Editing a nanobody against a Phaeobacter racemase family protein

The target was an aspartate/glutamate racemase family protein from Phaeobacter inhibens: MTLSRPTRRVAGILGGMGPEATILLQQRLLQTVAARDDADHLPLLIDMNPHVPSRIAHLIEGGGANPGPTLAEMAGRLVGAGATALAMPCNTAHHYAPFITEASAVPLLNMVDLSLDVAARHLLRGSKVGILASPAVKLAGVFDAPLNVTGLSALWPKNTNRMLDAIKMVKATGPVPEAREILSKAAEDLCRNGADLLIVACSEFSLMAGDLNASVPIIDTVDVLAAAIHDHIKNEAS

The starting nanobody, numbered sequentially, was: DVQLQASGGGSVQAGGSLRLSCVASQNIFTKSNVGWYRQVPGSQRERVALIGSKGTEYAGSVEGRFTISRDNAKNSIYLQMNNLKPEDSAVYYCRAFYRRYYWGQGTQVTVSS

Modelled complex:
Amino acid sequence: MTLSRPTRRVAGILGGMGPEATILLQQRLLQTVAARDDADHLPLLIDMNPHVPSRIAHLIEGGGANPGPTLAEMAGRLVGAGATALAMPCNTAHHYAPFITEASAVPLLNMVDLSLDVAARHLLRGSKVGILASPAVKLAGVFDAPLNVTGLSALWPKNTNRMLDAIKMVKATGPVPEAREILSKAAEDLCRNGADLLIVACSEFSLMAGDLNASVPIIDTVDVLAAAIHDHIKNEAS
Amino acid sequence: DVQLQASGGGSVQAGGSLRLSCVASQNIFTKSNVGWYRQVPGSQRERVALIGSKGTEYAGSVEGRFTISRDNAKNSIYLQMNNLKPEDSAVYYCRAFYRRYYWGQGTQVTVSS
Repeated sequence: MTLSRPTRRVAGILGGMGPEATILLQQRLLQTVAARDDADHLPLLIDMNPHVPSRIAHLIEGGGANPGPTLAEMAGRLVGAGATALAMPCNTAHHYAPFITEASAVPLLNMVDLSLDVAARHLLRGSKVGILASPAVKLAGVFDAPLNVTGLSALWPKNTNRMLDAIKMVKATGPVPEAREILSKAAEDLCRNGADLLIVACSEFSLMAGDLNASVPIIDTVDVLAAAIHDHIKNEAS
Repeated sequence: DVQLQASGGGSVQAGGSLRLSCVASQNIFTKSNVGWYRQVPGSQRERVALIGSKGTEYAGSVEGRFTISRDNAKNSIYLQMNNLKPEDSAVYYCRAFYRRYYWGQGTQVTVSS
């Protein structure tokens, strides 16, 4: 047992992937605290870096620059500035998590792993989770290991082109009614096909997931990450 | 804002029965995975029973003695506790999970030998 303790816990956020997801995480963090004064809020260090190489260009399309070294540099800056844990509000980017964890003396709060842990605590063994995400998240394989560890199986949206359409709409014009309807239909289809819980695993979908009305529980990877950051800073770990 | 109210605790001699109730302020249980937890002072909360859309699960220490059930018309879930033992003494909490955790405030169960 070490007697060394930090005087303050601070979360370091690897942001900019995209910037809207980083802002959303901050908004969700505000919601975790019933604050009476500014000092009740959670201290954060944020590296808002929209120049992280495209995860899609490198992982899916091929030929793009590897985001991993940039993520390692961001982790180094955040830890050097006093971060006691790291967080990254981008599901696809967790494909590169080893670059961060190998470069960092503090833990990475992995939103993908944490979300499957939450799901498993509330589901019967052998349950199915419906994952509302872009096709890139499935192709990145970031859910494969935590699905295997938890004994859960995944259902994915069948109409991948419609999911991409919804993402493009949100990026261009925000969560317009057509984008909301696409997400709602995908959620309904996943439930019809046997999903016992839905996971929202795409930041564009997170912006409009509050409107979903499903017959099964819904978790959002951004909300799970916000809760984990809150727990880390408030020393809620046992 | 959803509130859960747990009730039905009390004192009972070993071998006795109690029925816990948990009432939600809104219709949440039809969409929720729901469970009962218990806690002895100084210990972590222990999951006792879980009810989902496809069935139930129980902790090994209570299987065969406790039954979780749900009455959607009354916005309620229940824990029927039979053949109670002194080691079942604890504060019992109901919990629902839909988009986040909803906890009841707890009800004390005391089983005397």

All structures and binding outcomes here were predicted by computer, and none was measured.

The first candidate made the nanobody edits K31→N, S32→T and R99→D. In CDR1, K31 had hydrogen bonded to target N213 and S32 had grazed P217, while R99 in CDR3 had bonded to the target backbone at A209 and L212. The candidate ranked lower than the start and could not be placed reliably. Aspartate cannot donate hydrogen bonds to backbone carbonyls as arginine does, which may have contributed.

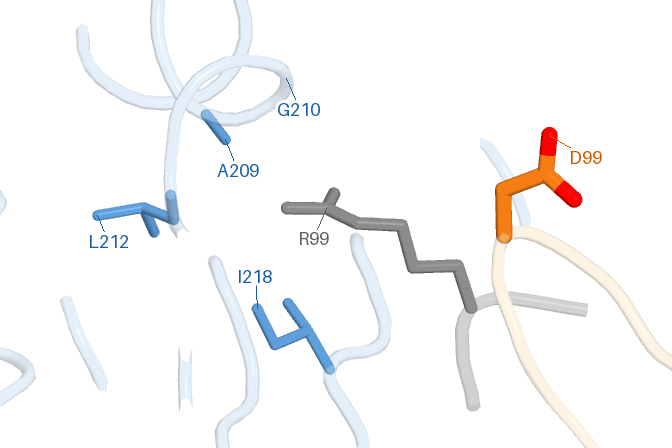
R99→D is overlaid on the earlier pose, with the old side chain gray, the new one orange, and target A209, G210, L212 and I218 blue. Each close-up shows one of several predicted models, with close polar atoms joined by dashes; the discussion ignores those that don't recur across predictions.

Next came K54→R, F97→T and Y98→F. K54 had formed a salt bridge with target D196, F97 had rested against target H122, P217 and I219, and Y98 had bonded to the target backbone at A214 and I218. Predicted affinity decreased, and the binding mode was uncertain. Losing the F97 ring or the Y98 hydroxyl could explain it.

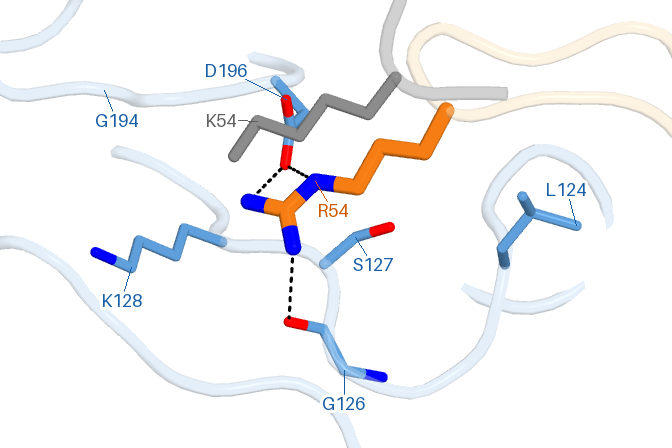
K54→R is shown with target S127, K128, G194 and D196.

E57→I, Y98→Q and R99→E changed two CDR3 backbone contacts and a glutamate that had touched target L124 and paired with R125. This ranked lower, with no dependable pose. Glutamine lacks an aromatic face for target P217, and glutamate probably suited carbonyls poorly.

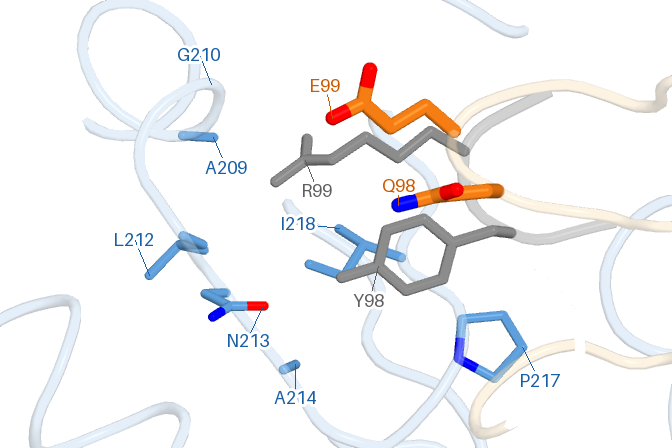
Y98→Q and R99→E are overlaid on the earlier pose near target A209, L212, A214 and P217.

Another candidate combined S32→A, L50→N and K54→S. S32 had made little contact, but L50 had leaned on target L123 and L124, and K54 on D196. The set was predicted to be damaging and left the pose unresolved, perhaps because it gave up both a hydrophobic contact and a salt bridge.

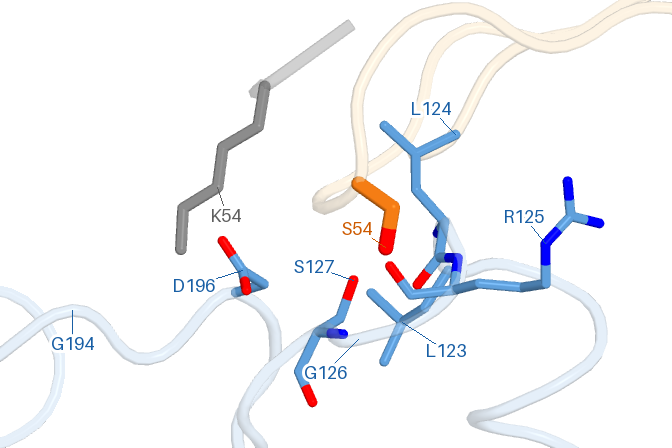
K54→S is overlaid on the earlier pose beside target L124, S127 and D196.

F97→Y with Y98→F moved a hydroxyl between the two rings touching target P217. Predicted affinity fell, and no trustworthy complex emerged. Keeping both positions aromatic was apparently not enough.

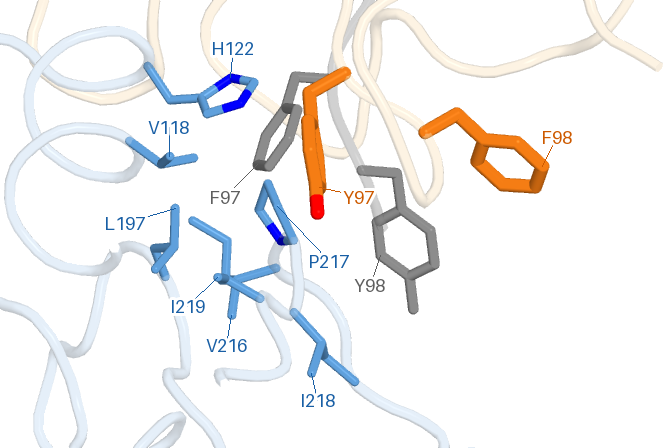
F97→Y and Y98→F appear with target H122, P217, I218 and I219.

K31→M and R99→N replaced the side chains bonded to target N213 and to the A209 and L212 backbone. The candidate ranked lower, without a clear placement, so the start remained the working design. Methionine cannot donate lysine's hydrogen bond, and asparagine may have been too short to replace arginine.

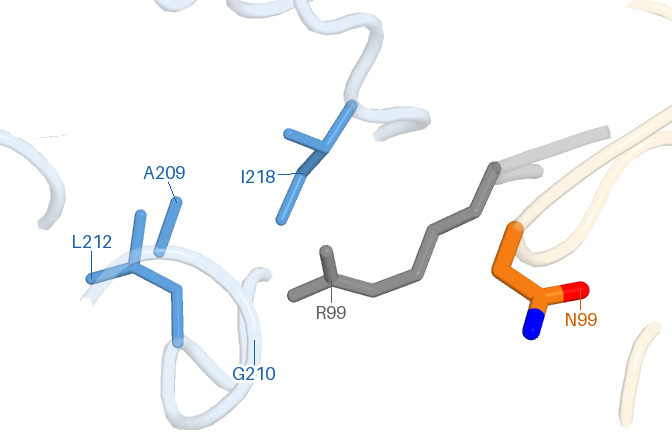
R99→N is overlaid on the earlier pose near target A209, G210, L212 and I218.

N33→S alone shortened a CDR1 residue that had bonded to the backbone of target H122 and contacted H122 and P217. Predicted affinity increased greatly, and this became the working design. S33 kept both H122 interactions but no longer reached P217. The smaller side chain may have relieved crowding, though the contacts do not explain so large a gain.

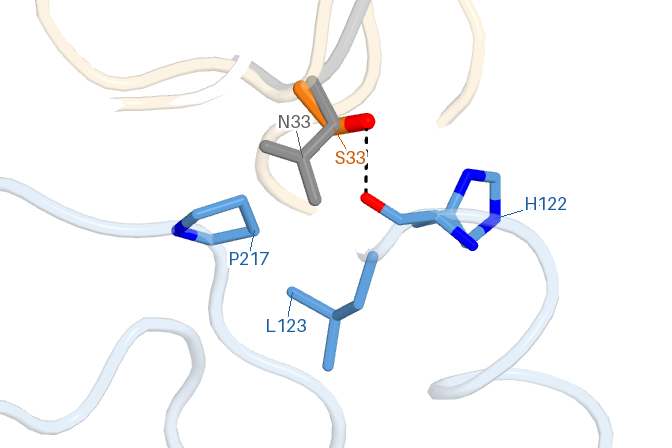
N33→S is shown with target H122, L123 and P217.

G52→K, Y58→L and Y98→F followed. G52 had brushed target L124, Y58 had made no lasting contact, and Y98 had lain along target A214, V216 and P217. The candidate ranked far lower. K52 reached target H122, L123 and L124, and F98 kept the backbone pairing with I218 but lost the bond to A214. Nanobody S33 and E57 also lost their bonds to the target backbone. Either the missing hydroxyl or a shift around the lysine could have been responsible.

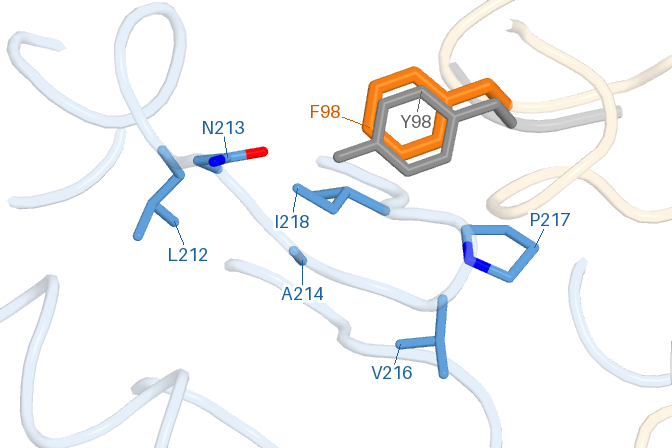
Y98→F appears with target A214, V216, P217 and I218.

In CDR2, G52→I and S53→K replaced the glycine near target L124 and a serine hydrogen bonded to target D196. The pair was predicted to be advantageous and was carried forward. I52 settled against target L124 and D196, K53 bonded to the side chain and backbone of target S215, and K54 gained contact with target L124 and S127. The added contacts presumably outweighed the loss of E57's bond to the target R125 backbone.

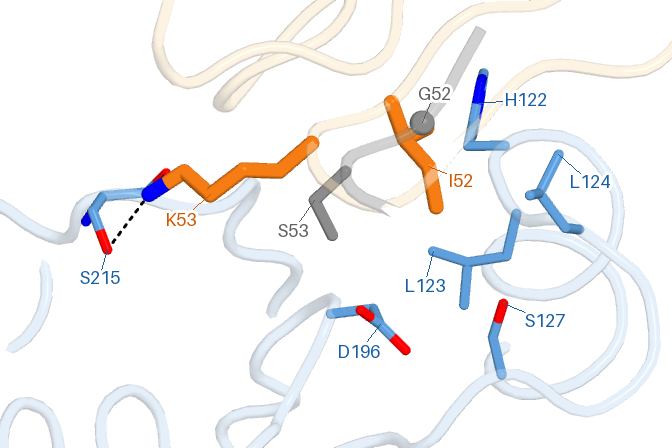
G52→I and S53→K are shown with target L124, D196 and S215.

Then came T30→S, K54→R and Y101→P. T30 had skimmed target S215, K54 had paired with D196, and Y101 had hydrogen bonded to H122. This ranked higher and became the working design. S30 stayed peripheral and P101 made no steady contact. R54 kept the salt bridge and added a bond to the target G194 backbone, despite the like charge of target K128 nearby, while I52 gained target L123. Arginine's extra bond may have helped, but it was never tested alone and had also appeared in a lower-ranking set.

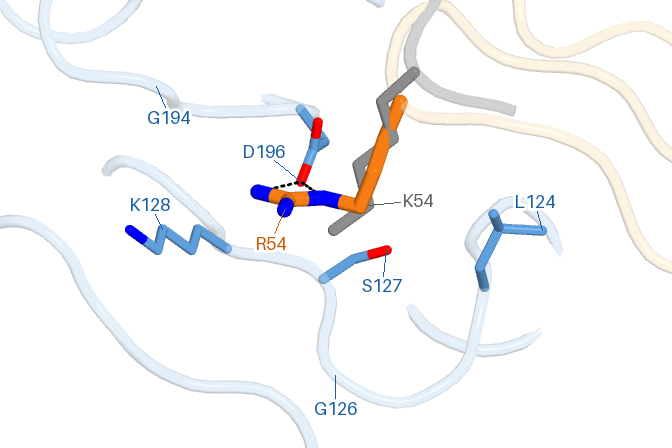
K54→R is drawn among target S127, K128, G194 and D196.

T56→P altered a CDR2 residue in only glancing contact with target L124. Predicted affinity decreased, and the edit was dropped. P56 was equally marginal, but nanobody L50 traded target L124 for H122, and R54 gained a bond to target S127. Proline's restricted backbone may have shifted the loop.

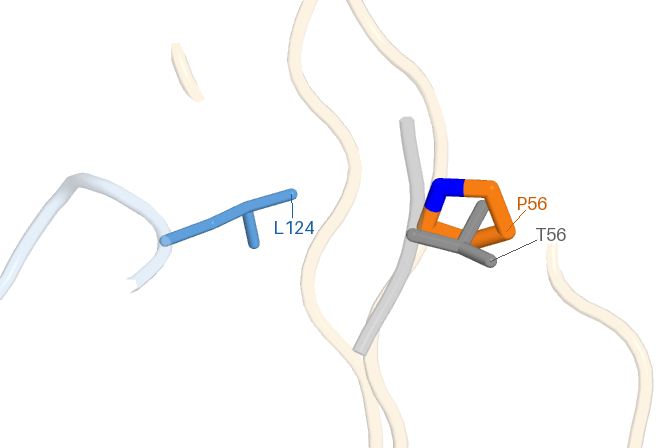
T56→P is shown beside target L124.

K31→G and K53→S removed two lysines, the first touching target S215 and the second hydrogen bonded to it. The candidate ranked far below the working design. Both replacements only grazed that target loop, suggesting that at least one position needed a long side chain.

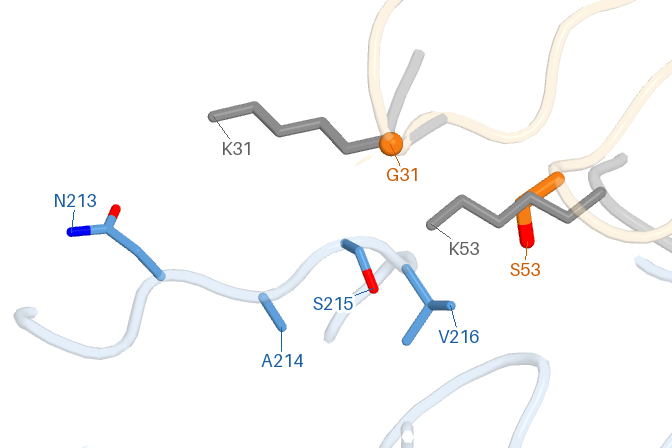
K31→G and K53→S appear with target N213, A214, S215 and V216.

G55→I, R95→Y and Y98→P changed a glycine at the edge of target L124, an arginine bonded to target H122, and the tyrosine paired with the target I218 backbone. They were predicted to be very damaging, and no reliable pose formed. Proline lacks both the aromatic ring and a backbone NH, making it a plausible cause among the three.

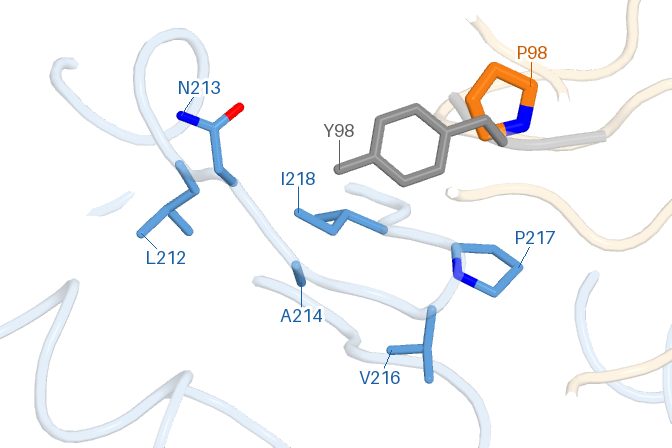
Y98→P is shown with target A214, V216, P217 and I218.

F97→S and Y98→T put small polar residues in place of the rings covering target H122 and V216 through I219. Predicted affinity dropped sharply. The placement was too uncertain to read new contacts, but lost hydrophobic burial was a likely reason.

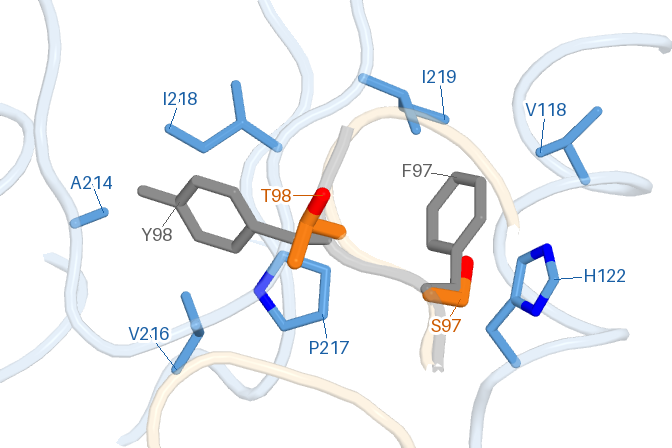
F97→S and Y98→T are overlaid on the earlier pose near target H122, V216, P217 and I219.

R54→P and F97→Y edited the partner of target D196 and G194 and the ring beside target H122, P217 and I219. This ranked far lower, with its pose in doubt. Proline cannot form the salt bridge, and a hydroxyl at nanobody position 97 may have fitted poorly, consistent with the earlier F97→Y candidate.

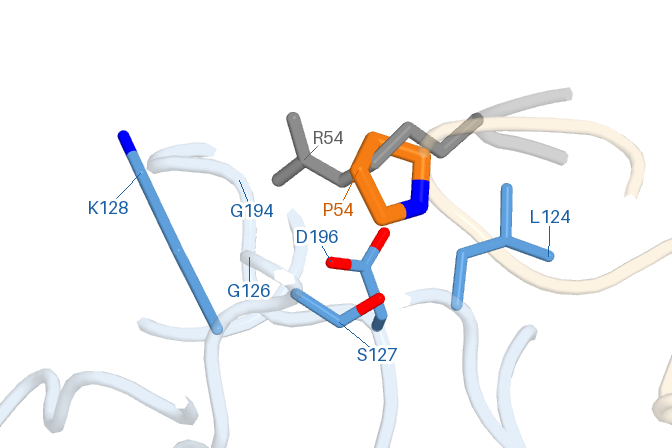
R54→P is overlaid on the earlier pose by target S127, G194 and D196.

E57→D and R99→A shortened one residue touching target L124 and another bonded to the target backbone at A209 and L212. A large decrease in predicted affinity followed. D57 still touched L124, whereas A99 lost both bonds and barely reached target I218. Nanobody K53 also lost its bond to the S215 backbone. The missing arginine seemed the likelier cause, though it was not isolated.

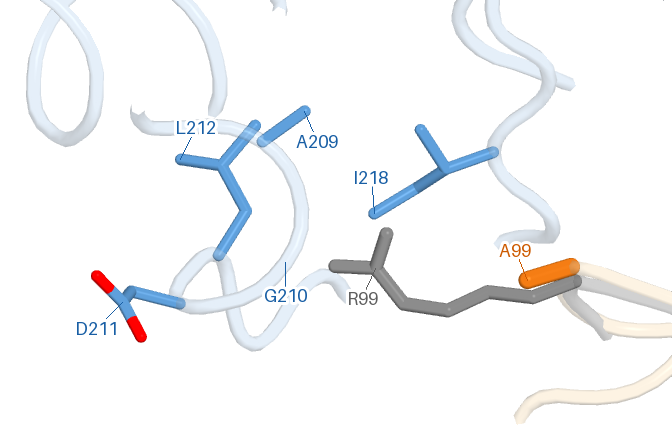
R99→A appears with target A209, G210, L212 and I218.

The best design overall carried T30→S, N33→S, G52→I, S53→K, K54→R and Y101→P, and ranked far higher than the start, with a confidently predicted interface: DVQLQASGGGSVQAGGSLRLSCVASQNIFSKSSVGWYRQVPGSQRERVALIIKRGTEYAGSVEGRFTISRDNAKNSIYLQMNNLKPEDSAVYYCRAFYRRPYWGQGTQVTVSS

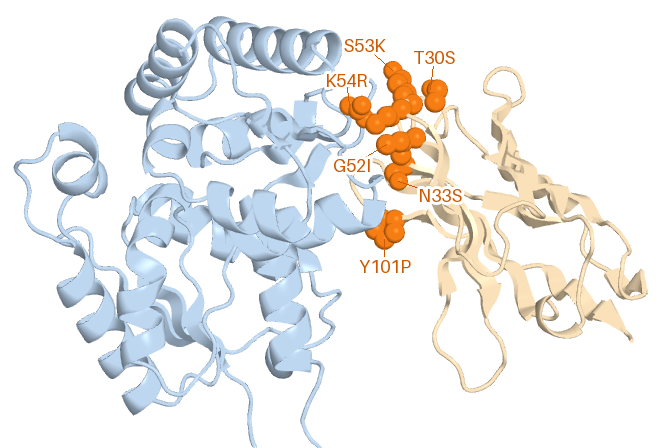
The final complex shows the target in pale blue and the nanobody in pale orange, with side chains changed from the start as orange spheres.

Against this target, the predictions favored a CDR3 with phenylalanine at 97 over target H122, P217 and I219, tyrosine at 98 bonded to the A214 and I218 backbone, and arginine at 99 reaching the A209 and L212 backbone. Beside target H122, they preferred a small serine at nanobody position 33, the only gain traced to a single edit, with R95 retained. In CDR2, they favored hydrophobic residues at 50 and 52 against target L123 and L124, a long hydrogen bond donor at 53 for S215, and a positive charge at 54 for D196. They disfavored proline at nanobody position 56, shortening K31 and K53 together, and every candidate that altered F97, Y98 or R99, although those three were only ever edited in combinations.